The target, a serine/threonine-protein phosphatase: EVPRLGGGSPGIQAGSYRLPRIFGEPPSIRGGPPRNPAEGGGYPVLCPRQVRYPDRITLIRGNHESRQITQVYGFYDECLRKYGSVTVWRYCTEIFDYLSLSAIIDGKIFCVHGGLSPSIQTLDQIRTIDRKQEVPHDGPMCDLLWSDPEDTTGWGVSPRGAGYLFGSDVVAQFNASNDIDMICRAHQLVMEGYKWHFNETVLTVWSAPNYCYRCGNVAAILELDEHLQKEFIIFEAAPQETRGIPSKKPVADYFL

The starting design, a 63-residue minibinder: DDDDDDIILAIEVILRGRGGKYFIFFLAVQYDDDDDDDDDDDDVLSRFLRQFRYKLKIIDKRS

Structure prediction before any mutation:
């Protein structure tokens, strides 16, 4: 089995640490006993018992999980406004440094937020990245979070100002060198929720429906069975957004 | 044009279910510039939790 970057990651388990500290009130400590009263005593989703199985959830860092980007796109300002200091923001950005940059499923599906890097030819090279830092402005760590597939040969300059455009030949070489079947990523909005690239060797999955209240897109979740057969769960924004003119409330429920 | 605060955070999730299944998606927290979300229930934590619950509900309905 190929080594997994961030495999067994305690991202949710550092969630004994991450969930309470990221989500506002000082933690009462991890896990209380069990039953979520809002669930009515049945089988509650996200109960503390389910949090006790941290190898069931792996978190992968995106391009927005950095100190620089959080200061541009409002997370820093929200932390100051809601919490009165930078303390919550600092805890969150320290947690971001511990998030995995990628994952591999059953040795065959490489998961990353953005895409490939001209500085990375093998999965082993990803293991050598010192990920516990702010995202650099260039280089292999940056590229994993910012790159996009494009119908080109080789590598191209990215209009994002970070990362690269990578073509089908680059993907074919990477997949062959690492004995993987495909790359699964997000990073780009797609109206239908998912999009195959390069004869089904790269997949974009977009999980935010009706992005920015204007795009009207549907969203997808990729489901893999034990044989890595793929199905897509397509879903839409909740009913109040589909009933007509967008409401101010409760729009946040769809974009969380 | 609209504002620079459209997306706050976007974290990829790989959820391992029973029977060897995996579910791959992301959680995106988006800042709403309507700015009447000033109550305590609409902070980053609340938004992450609601979105995670929503996707778990979708996954549960599929099964």
């Amino acid at each position: 089995e190929v080594p997994r970057l961030g495999g067994g990651s305690p991202g949710i388990q550092a969630g004994s640490y991450r969930l309470p500290r990221i989500f506002g009130e000082p933690p009462s400590i991890r896990g209380g006993p069990p039953r979520n009263p809002a669930e009515g005593g049945g089988y509650p989703v996200l109960c503390p018992r389910q949090v006790r199985y941290p190898d069931r959830i792996t978190l992968i860092r995106g391009n927005h999980e950095s100190r620089q980007i959080t200061q541009v796109y409002g997370f820093y300002d929200e932390c100051l406004r809601k919490y009165g200091s930078v303390t919550v923001w600092r805890y969150c950005t320290e947690i971001f440094d511990y998030l995995s940059l990628s994952a591999i499923i059953d040795g065959k599906i490489f998961c990353v937020h953005g895409g490939l890097s001209p500085s990375i030819q093998t999965l082993d090279q990803i293991r050598t990245i010192d990920r516990k830092q702010e995202v650099p402005h260039d280089g292999p760590m940056c590229d994993l979070l910012w790159s996009d597939p494009e119908d080109t040969t080789g590598w191209g300059v990215s209009p994002r100002g970070a990362g690269y455009l990578f073509g089908s030949d680059v993907v074919a070489q990477f997949n062959a060198s690492n004995d993987i079947d495909m790359i699964c990523r997000a990073h780009q909005l797609v109206m239908e929720g998912y999009k195959w690239h390069f004869n089904e060797t790269v997949l974009t999955v977009w999980s935010a429906p009706n992005y920015c209240y204007r795009c009207g897109n549907v969203a997808a979740i990729l489901e893999l069975d034990e044989h890595l057969q793929k199905e897509f769960i397509i879903f839409e924004a909740a009913p109040q957004e589909t009933r007509g003119i967008p409401s101010k409330k409760p729009v946040a429920d769809y974009f969380l | 044009d609209d504002d620079d605060d459209d997306i706050i955070l976007a974290i990829e999730v790989i959820l391992r279910g029973r029977g060897g299944k995996y579910f791959i998606f992301f959680l995106a927290v988006q800042y709403d510039d309507d700015d009447d979300d000033d109550d305590d229930d609409d902070d980053v934590l609340s938004r992450f939790l609601r979105q995670f619950r929503y996707k778990l509900k979708i996954i549960d309905k599929r099964s």

The site combines strand edges with helices and loops. The binder's first strand pairs with the target's Arg56, Thr58 and Ile60, and its second with Leu222 and Leu224. Its C-terminal helix lies against the target's Ile221, Ile233 and Phe235, and its acidic loop runs near Lys82. Nothing here is measured: structures are predicted, and outcomes are inferred from them. Mutations are always in the binder, and each contact below runs from a binder residue to a target residue.

The first step is E12F+R50Y+Q51S. Glu12 hydrogen-bonds to His113 and pairs with the Ile60 backbone, while Arg50 and Gln51 have no steady partners. The combination is predicted to be neutral. Phe12 keeps the pairing and packs against Val112, Cys184, Arg185 and Ala186, perhaps offsetting the lost hydrogen bond.

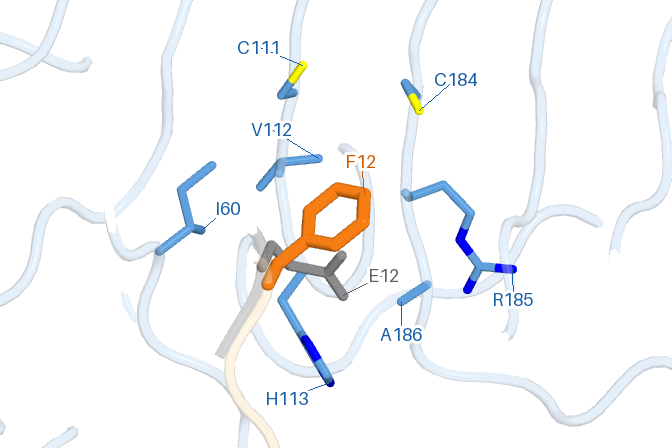
E12F near target Ile60, His113 and Ala186, with the old side chain gray, the new one orange and target residues blue. Here and below, any dashes link polar atoms that lie close in one sampled model; a bond that most other predictions lack is treated as absent in the text.

In L15M+D42N+L45A, Leu15 starts against Ile57, Asp42 grazes Glu78 and Lys82, and Leu45 has no steady contact. The variant scores about level with the running best. Met15 holds Ile57 and adds Pro54, suggesting that another long hydrophobic side chain can serve here.

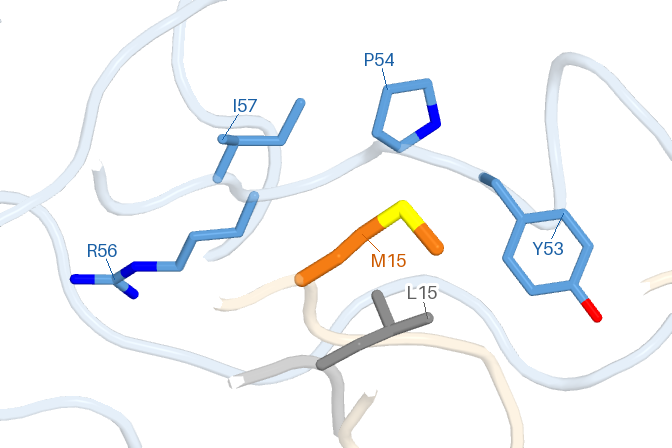
L15M beside target Pro54 and Ile57.

Next comes L9I+I11Y+G17E+F48Y. Leu9 packs against Glu65, Phe75 and Phe96, and Ile11 against Leu59 and Glu65; Gly17 brushes Arg56, and Phe48 has no steady partner. This design is predicted to bind more weakly. Ile9 retains only Phe75, Tyr11 swaps Glu65 for Leu99, and Tyr48 meets Pro44. The larger, more polar tyrosines may fit poorly, though no mutation is isolated.

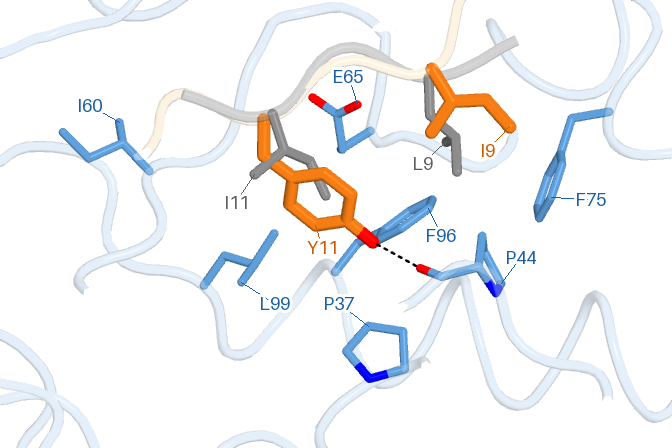
I11Y and L9I with target Glu65, Phe75, Phe96 and Leu99.

Y31F+D40E+S46N replaces Tyr31, which rests on Glu78 and hydrogen-bonds to Arg81, and two residues with little or no contact. It is predicted to be harmless. Phe31 stays on Glu78 without the bond to Arg81, so the hydroxyl seems dispensable.

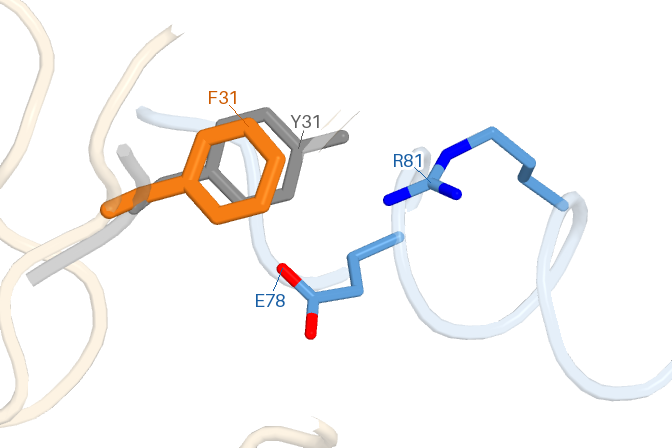
Y31F next to target Glu78 and Arg81.

L9I+F48L+D60I alters Leu9, on Glu65, Phe75 and Phe96, along with Phe48 and Asp60, which lack steady contacts. The prediction is essentially unchanged. Ile9 now reaches both phenylalanines, so L9I alone is unlikely to explain the earlier setback.

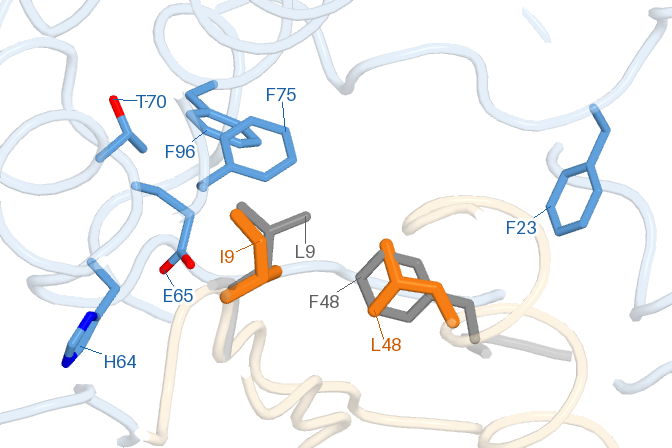
L9I and F48L with target Phe23, Phe75 and Phe96.

Before I8M+R16W+L45I, Ile8 touches Phe75, Arg16 pairs with and packs against Arg56, and Leu45 has no steady partner. The result comes out even in the prediction. Met8 spreads to Gly74 and Glu78, and Trp16 preserves both contacts with Arg56, which apparently do not depend on charge.

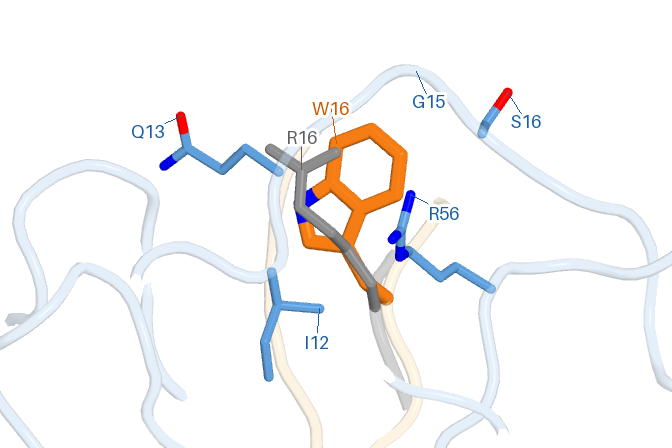
R16W alongside target Arg56.

I14F+L15D+K21Y changes three interface residues. Ile14 pairs with Thr58 and nestles among Ile60, Ile105 and Cys111, Leu15 covers Ile57, and Lys21 forms a salt bridge with Glu223. The variant is predicted to bind far more weakly. Its placement is too uncertain to read contacts from. Phenylalanine may overfill the pocket, aspartate puts a charge by a hydrophobic partner, and tyrosine cannot form the salt bridge; any of these could contribute.

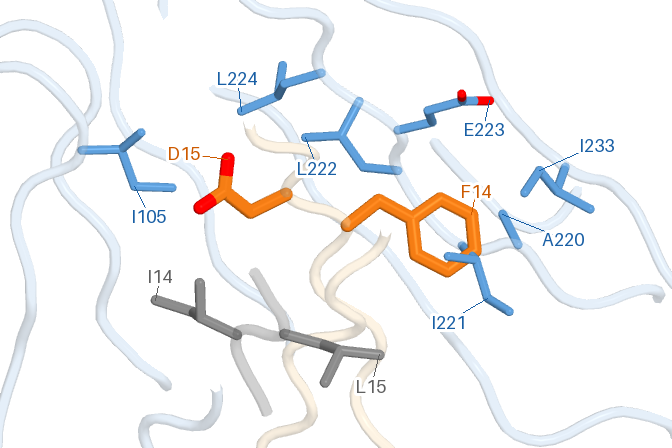
I14F and L15D, laid onto the earlier design's pose, with target Ile105, Leu222 and Glu223.

With I7A+I8L+R16P+K55F, the residues replaced are Ile7 on His64 and Tyr211, Ile8 on Phe75, Arg16 paired with Arg56, and Lys55, which hydrogen-bonds to the Ser207 backbone and packs on Ile221 and Phe235. Together the mutations are predicted to be neutral. Ala7 makes backbone hydrogen bonds to His64 and Tyr211, possibly compensating for those lost at Pro16 and Phe55. Phe55 keeps the lysine's packing.

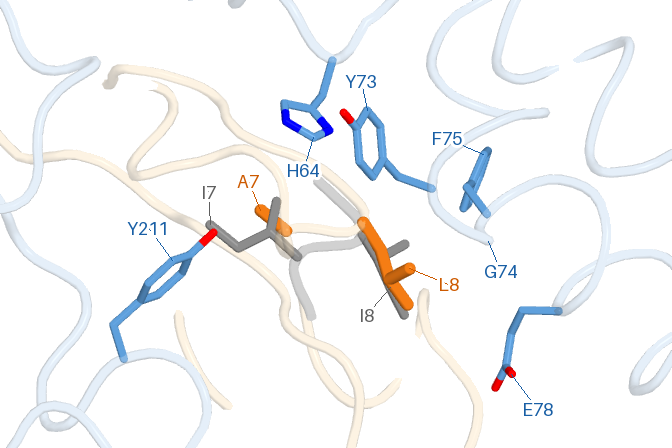
I7A and I8L among target His64, Gly74, Phe75 and Tyr211.

D39E+R47Y+I58L involves Asp39, at the fringe of Lys82, Arg47, salt-bridged to Glu78, and Ile58, on Phe235. It scores neither above nor below the running best. Leu58 still covers Phe235, while Tyr47 only skims Tyr213, so the salt bridge appears expendable.

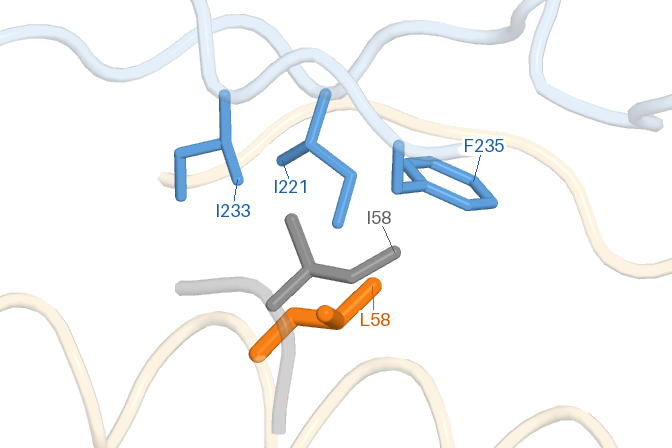
I58L with target Ile221, Ile233 and Phe235.

The step E12I+F26H+D38V+D43S replaces Glu12, bonded to His113, and Phe26, against Ala186 and Trp206 through Ala208. Asp38 and Asp43 both lie by Lys82, and Asp43 also hydrogen-bonds to Tyr83. Predicted binding hardly moves. Ile12 packs on His113, Arg185 and Ala186, and His26 adds a hydrogen bond to the Ser207 backbone, gains that may balance the lost polar contacts.

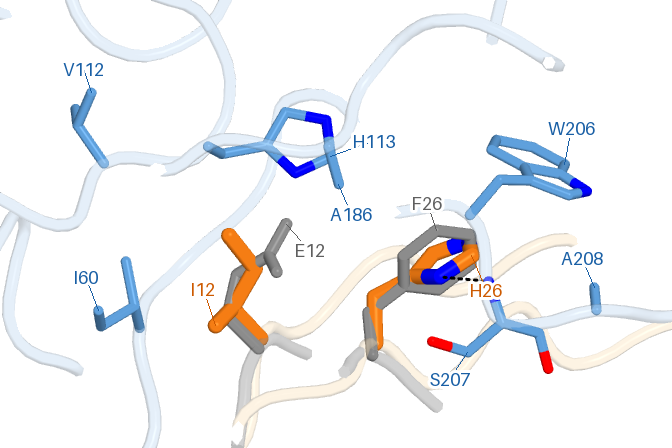
E12I and F26H near target His113, Ala186, Trp206 and Ser207.

In L27Y+R50K+K55Y, only Lys55 has steady partners: Ser207, Ile221 and Phe235. The design comes out behind in the prediction. Tyr55 keeps Ser207 and Phe235 but leaves Ile221, and the shifted pose breaks the bond from Glu12 to His113. Since Phe55 was tolerated while touching Ile221, that packing may matter, although Tyr27 could act through the binder's fold.

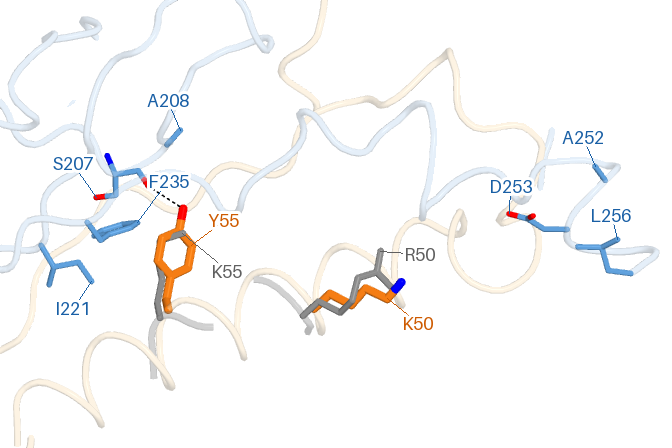
K55Y and R50K with target Ser207, Ile221 and Phe235.

L15A+L45S+I59M takes Leu15 from Ile57 and Ile59 from Ile221, and alters the unengaged Leu45. The set is predicted to be deleterious. Ala15 scarcely reaches Ile57, Met59 has no steady contact, and Ser45 picks up Pro20. Reduced hydrophobic cover is a plausible cause, consistent with the earlier tolerance of methionine at position 15.

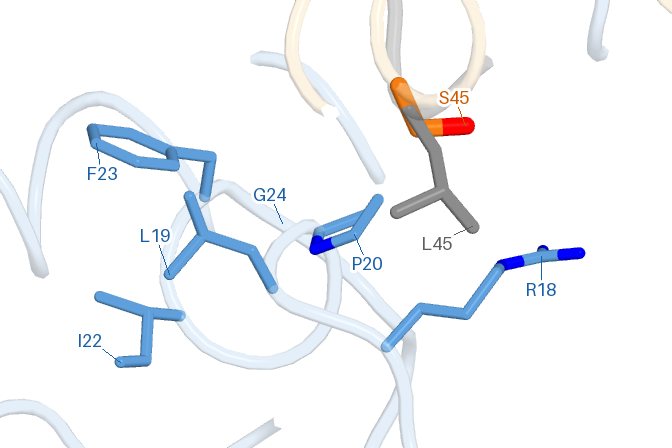
L45S near target Leu19, Pro20 and Ile22.

For A10S+Y22I+L49E, Ala10 begins with a backbone hydrogen bond to Glu65, Tyr22 pairs with Leu224 and packs on it and Ile105, and Leu49 has no steady partner. This variant is predicted to bind more tightly and becomes the running best, carrying all three mutations forward. Ser10 adds hydrogen bonds to Asn63, Glu65 and the His64 backbone, and Ile22 keeps the tyrosine's contacts while adding Pro48. A small hydroxyl probably suits that polar loop, but its share of the gain is unknown.

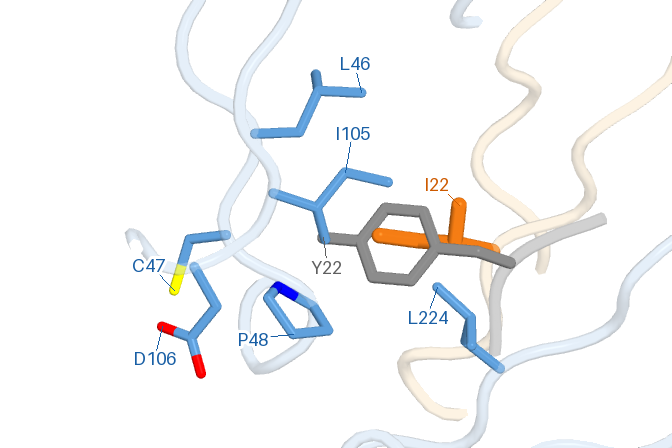
Y22I among target Pro48, Ile105 and Leu224.

On this new background, D4E+E12D+G20N changes Asp4, grazing Lys248, Glu12, bonded to His113, and Gly20, loosely beside Leu224. It is predicted to be neutral. The shorter Asp12 preserves the glutamate's contacts, and Glu4 reaches Tyr73 as Asp6 leaves it, so little seems to change overall.

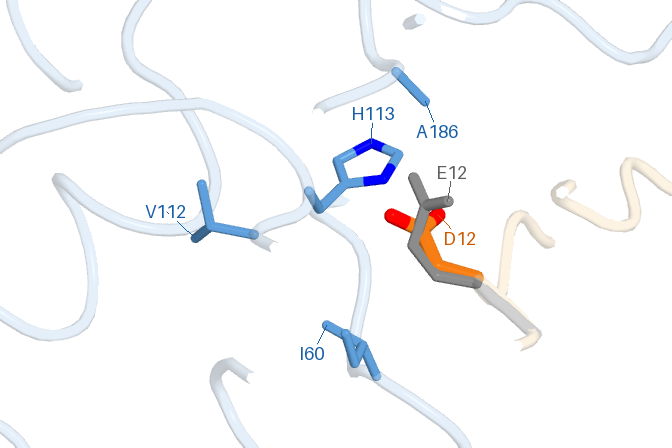
E12D beside target Ile60 and His113.

R18A+R47Q+F52L+K55N follows. Arg18 brushes Val51, Arg47 bridges to Glu78, Phe52 packs on the target's Ile22 and Ile57, and Lys55 contacts Ser207, Ile221 and Phe235. The variant scores about the same as the running best. Gln47 disengages, Leu52 keeps only the target's Ile22, and Asn55 only Ile221. New packing from Val13 to Leu59 and Phe26 to His113 may compensate.

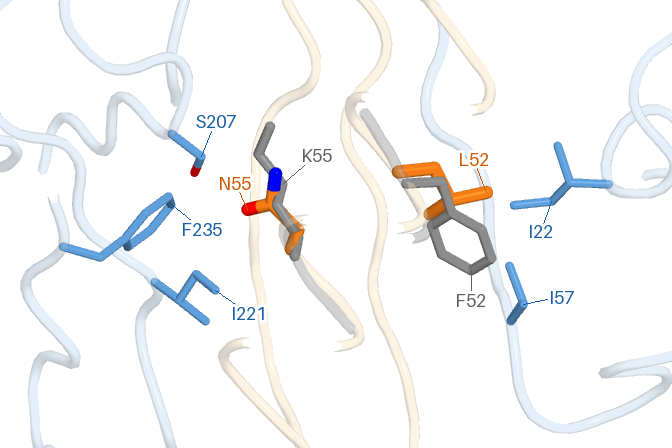
K55N and F52L with target Ile22, Ile57, Ser207 and Ile221.

V44A+L45K+R47S alters the start of the C-terminal helix, where Val44 packs on Phe75 and Glu78, Leu45 now lies on Pro20 and Tyr83, and Arg47 bridges to Glu78. It is predicted to be harmful. None of the replacements holds a steady contact. Because other replacements of Arg47 were tolerated, lost hydrophobic packing at 44 and 45 is the likelier cause.

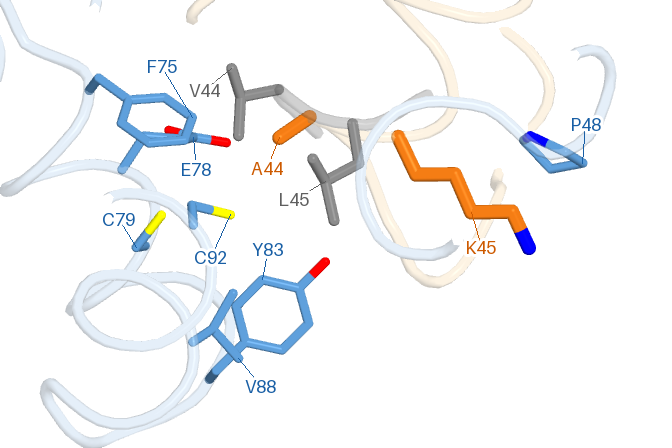
L45K and V44A near target Phe75, Glu78 and Tyr83.

In F26H+Y31K+D32P+R62H, Phe26 initially packs on Ala186, Trp206 and Ser207, and Tyr31 on Gly74, Asp77 and Glu78. The Asp32 backbone bonds to Arg81, and Arg62 bridges to Glu223 and Glu231. The design comes out ahead in the prediction, and all four mutations enter the running best. His26 adds its bond to the Ser207 backbone, the Lys31 backbone bonds to Tyr213, Pro32 rests on Glu78, and His62 hydrogen-bonds to Glu223. Asp6 and Asp37 gain salt bridges to Arg214 and Arg81. F26H appeared earlier in a neutral set, so the gain may depend on the combination.

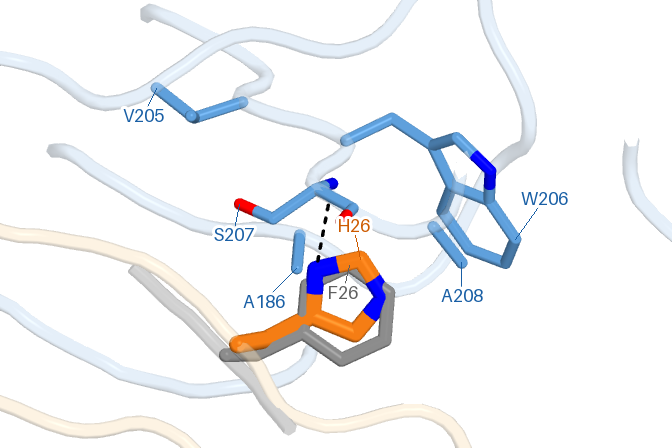
F26H against target Ala186, Trp206 and Ser207.

E12I+K21R+D42N replaces Glu12, bonded to His113, Lys21, bridged to Glu223, and Asp42, whose backbone bonds to Lys82. It is predicted to be harmless but no help. Ile12 again trades a hydrogen bond for packing on Arg185 and Ala186, and Arg21 keeps the salt bridge, apparently even exchanges.

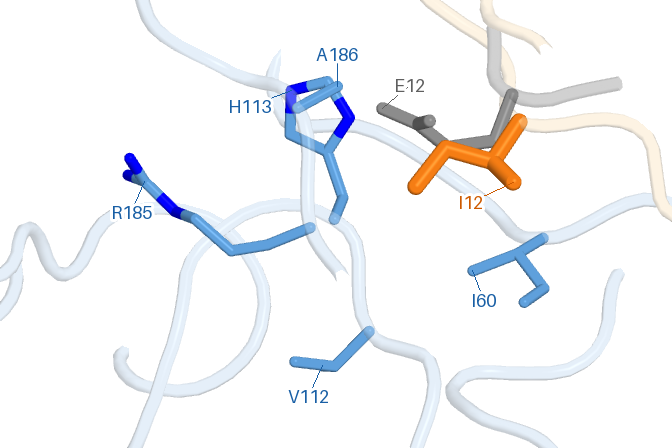
E12I with target His113, Arg185 and Ala186.

The best design overall is A10S+Y22I+L49E+F26H+Y31K+D32P+R62H, which has a confidently modelled interface and is predicted to bind more tightly than the start: DDDDDDIILSIEVILRGRGGKIFIFHLAVQKPDDDDDDDDDDDVLSRFERQFRYKLKIIDKHS

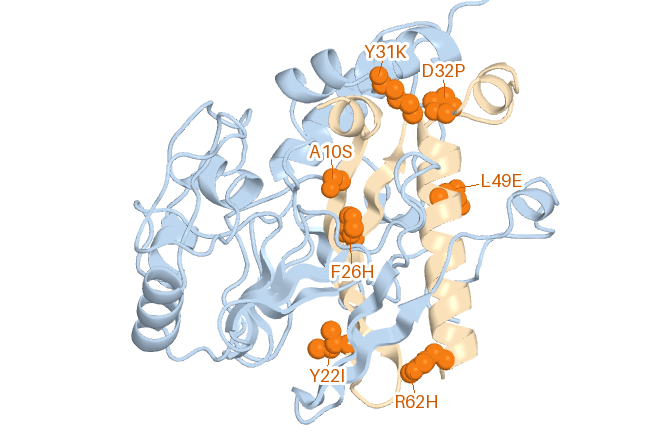
The whole final complex, with the target pale blue, the binder pale orange and side chains that differ from the start as orange spheres.

The predictions favor a binder that pairs with both target strand edges, at Thr58 to Ile60 and Leu222 to Leu224, and lines them with hydrophobic side chains. That means isoleucine at binder positions 11, 14 and 22, and leucine or methionine at 15. They also favor hydrophobic residues at 44 and 45 against the target's Phe75 and Tyr83, and packing from 55 onto Ile221. Polar groups appear suited to binder positions 10 and 26, with serine by the target's Asn63 to Glu65 and histidine by Ser207, while a positive charge at 21 complements the target's Glu223. Binder positions 8, 12 and 16 tolerate varied side chains, and the salt bridge from 47 seems optional. The changes to avoid, each seen only alongside others, are large aromatics at 11 or 14, alanine or aspartate at 15, tyrosine at 21 or 55, and removing the hydrophobic pair at 44 and 45.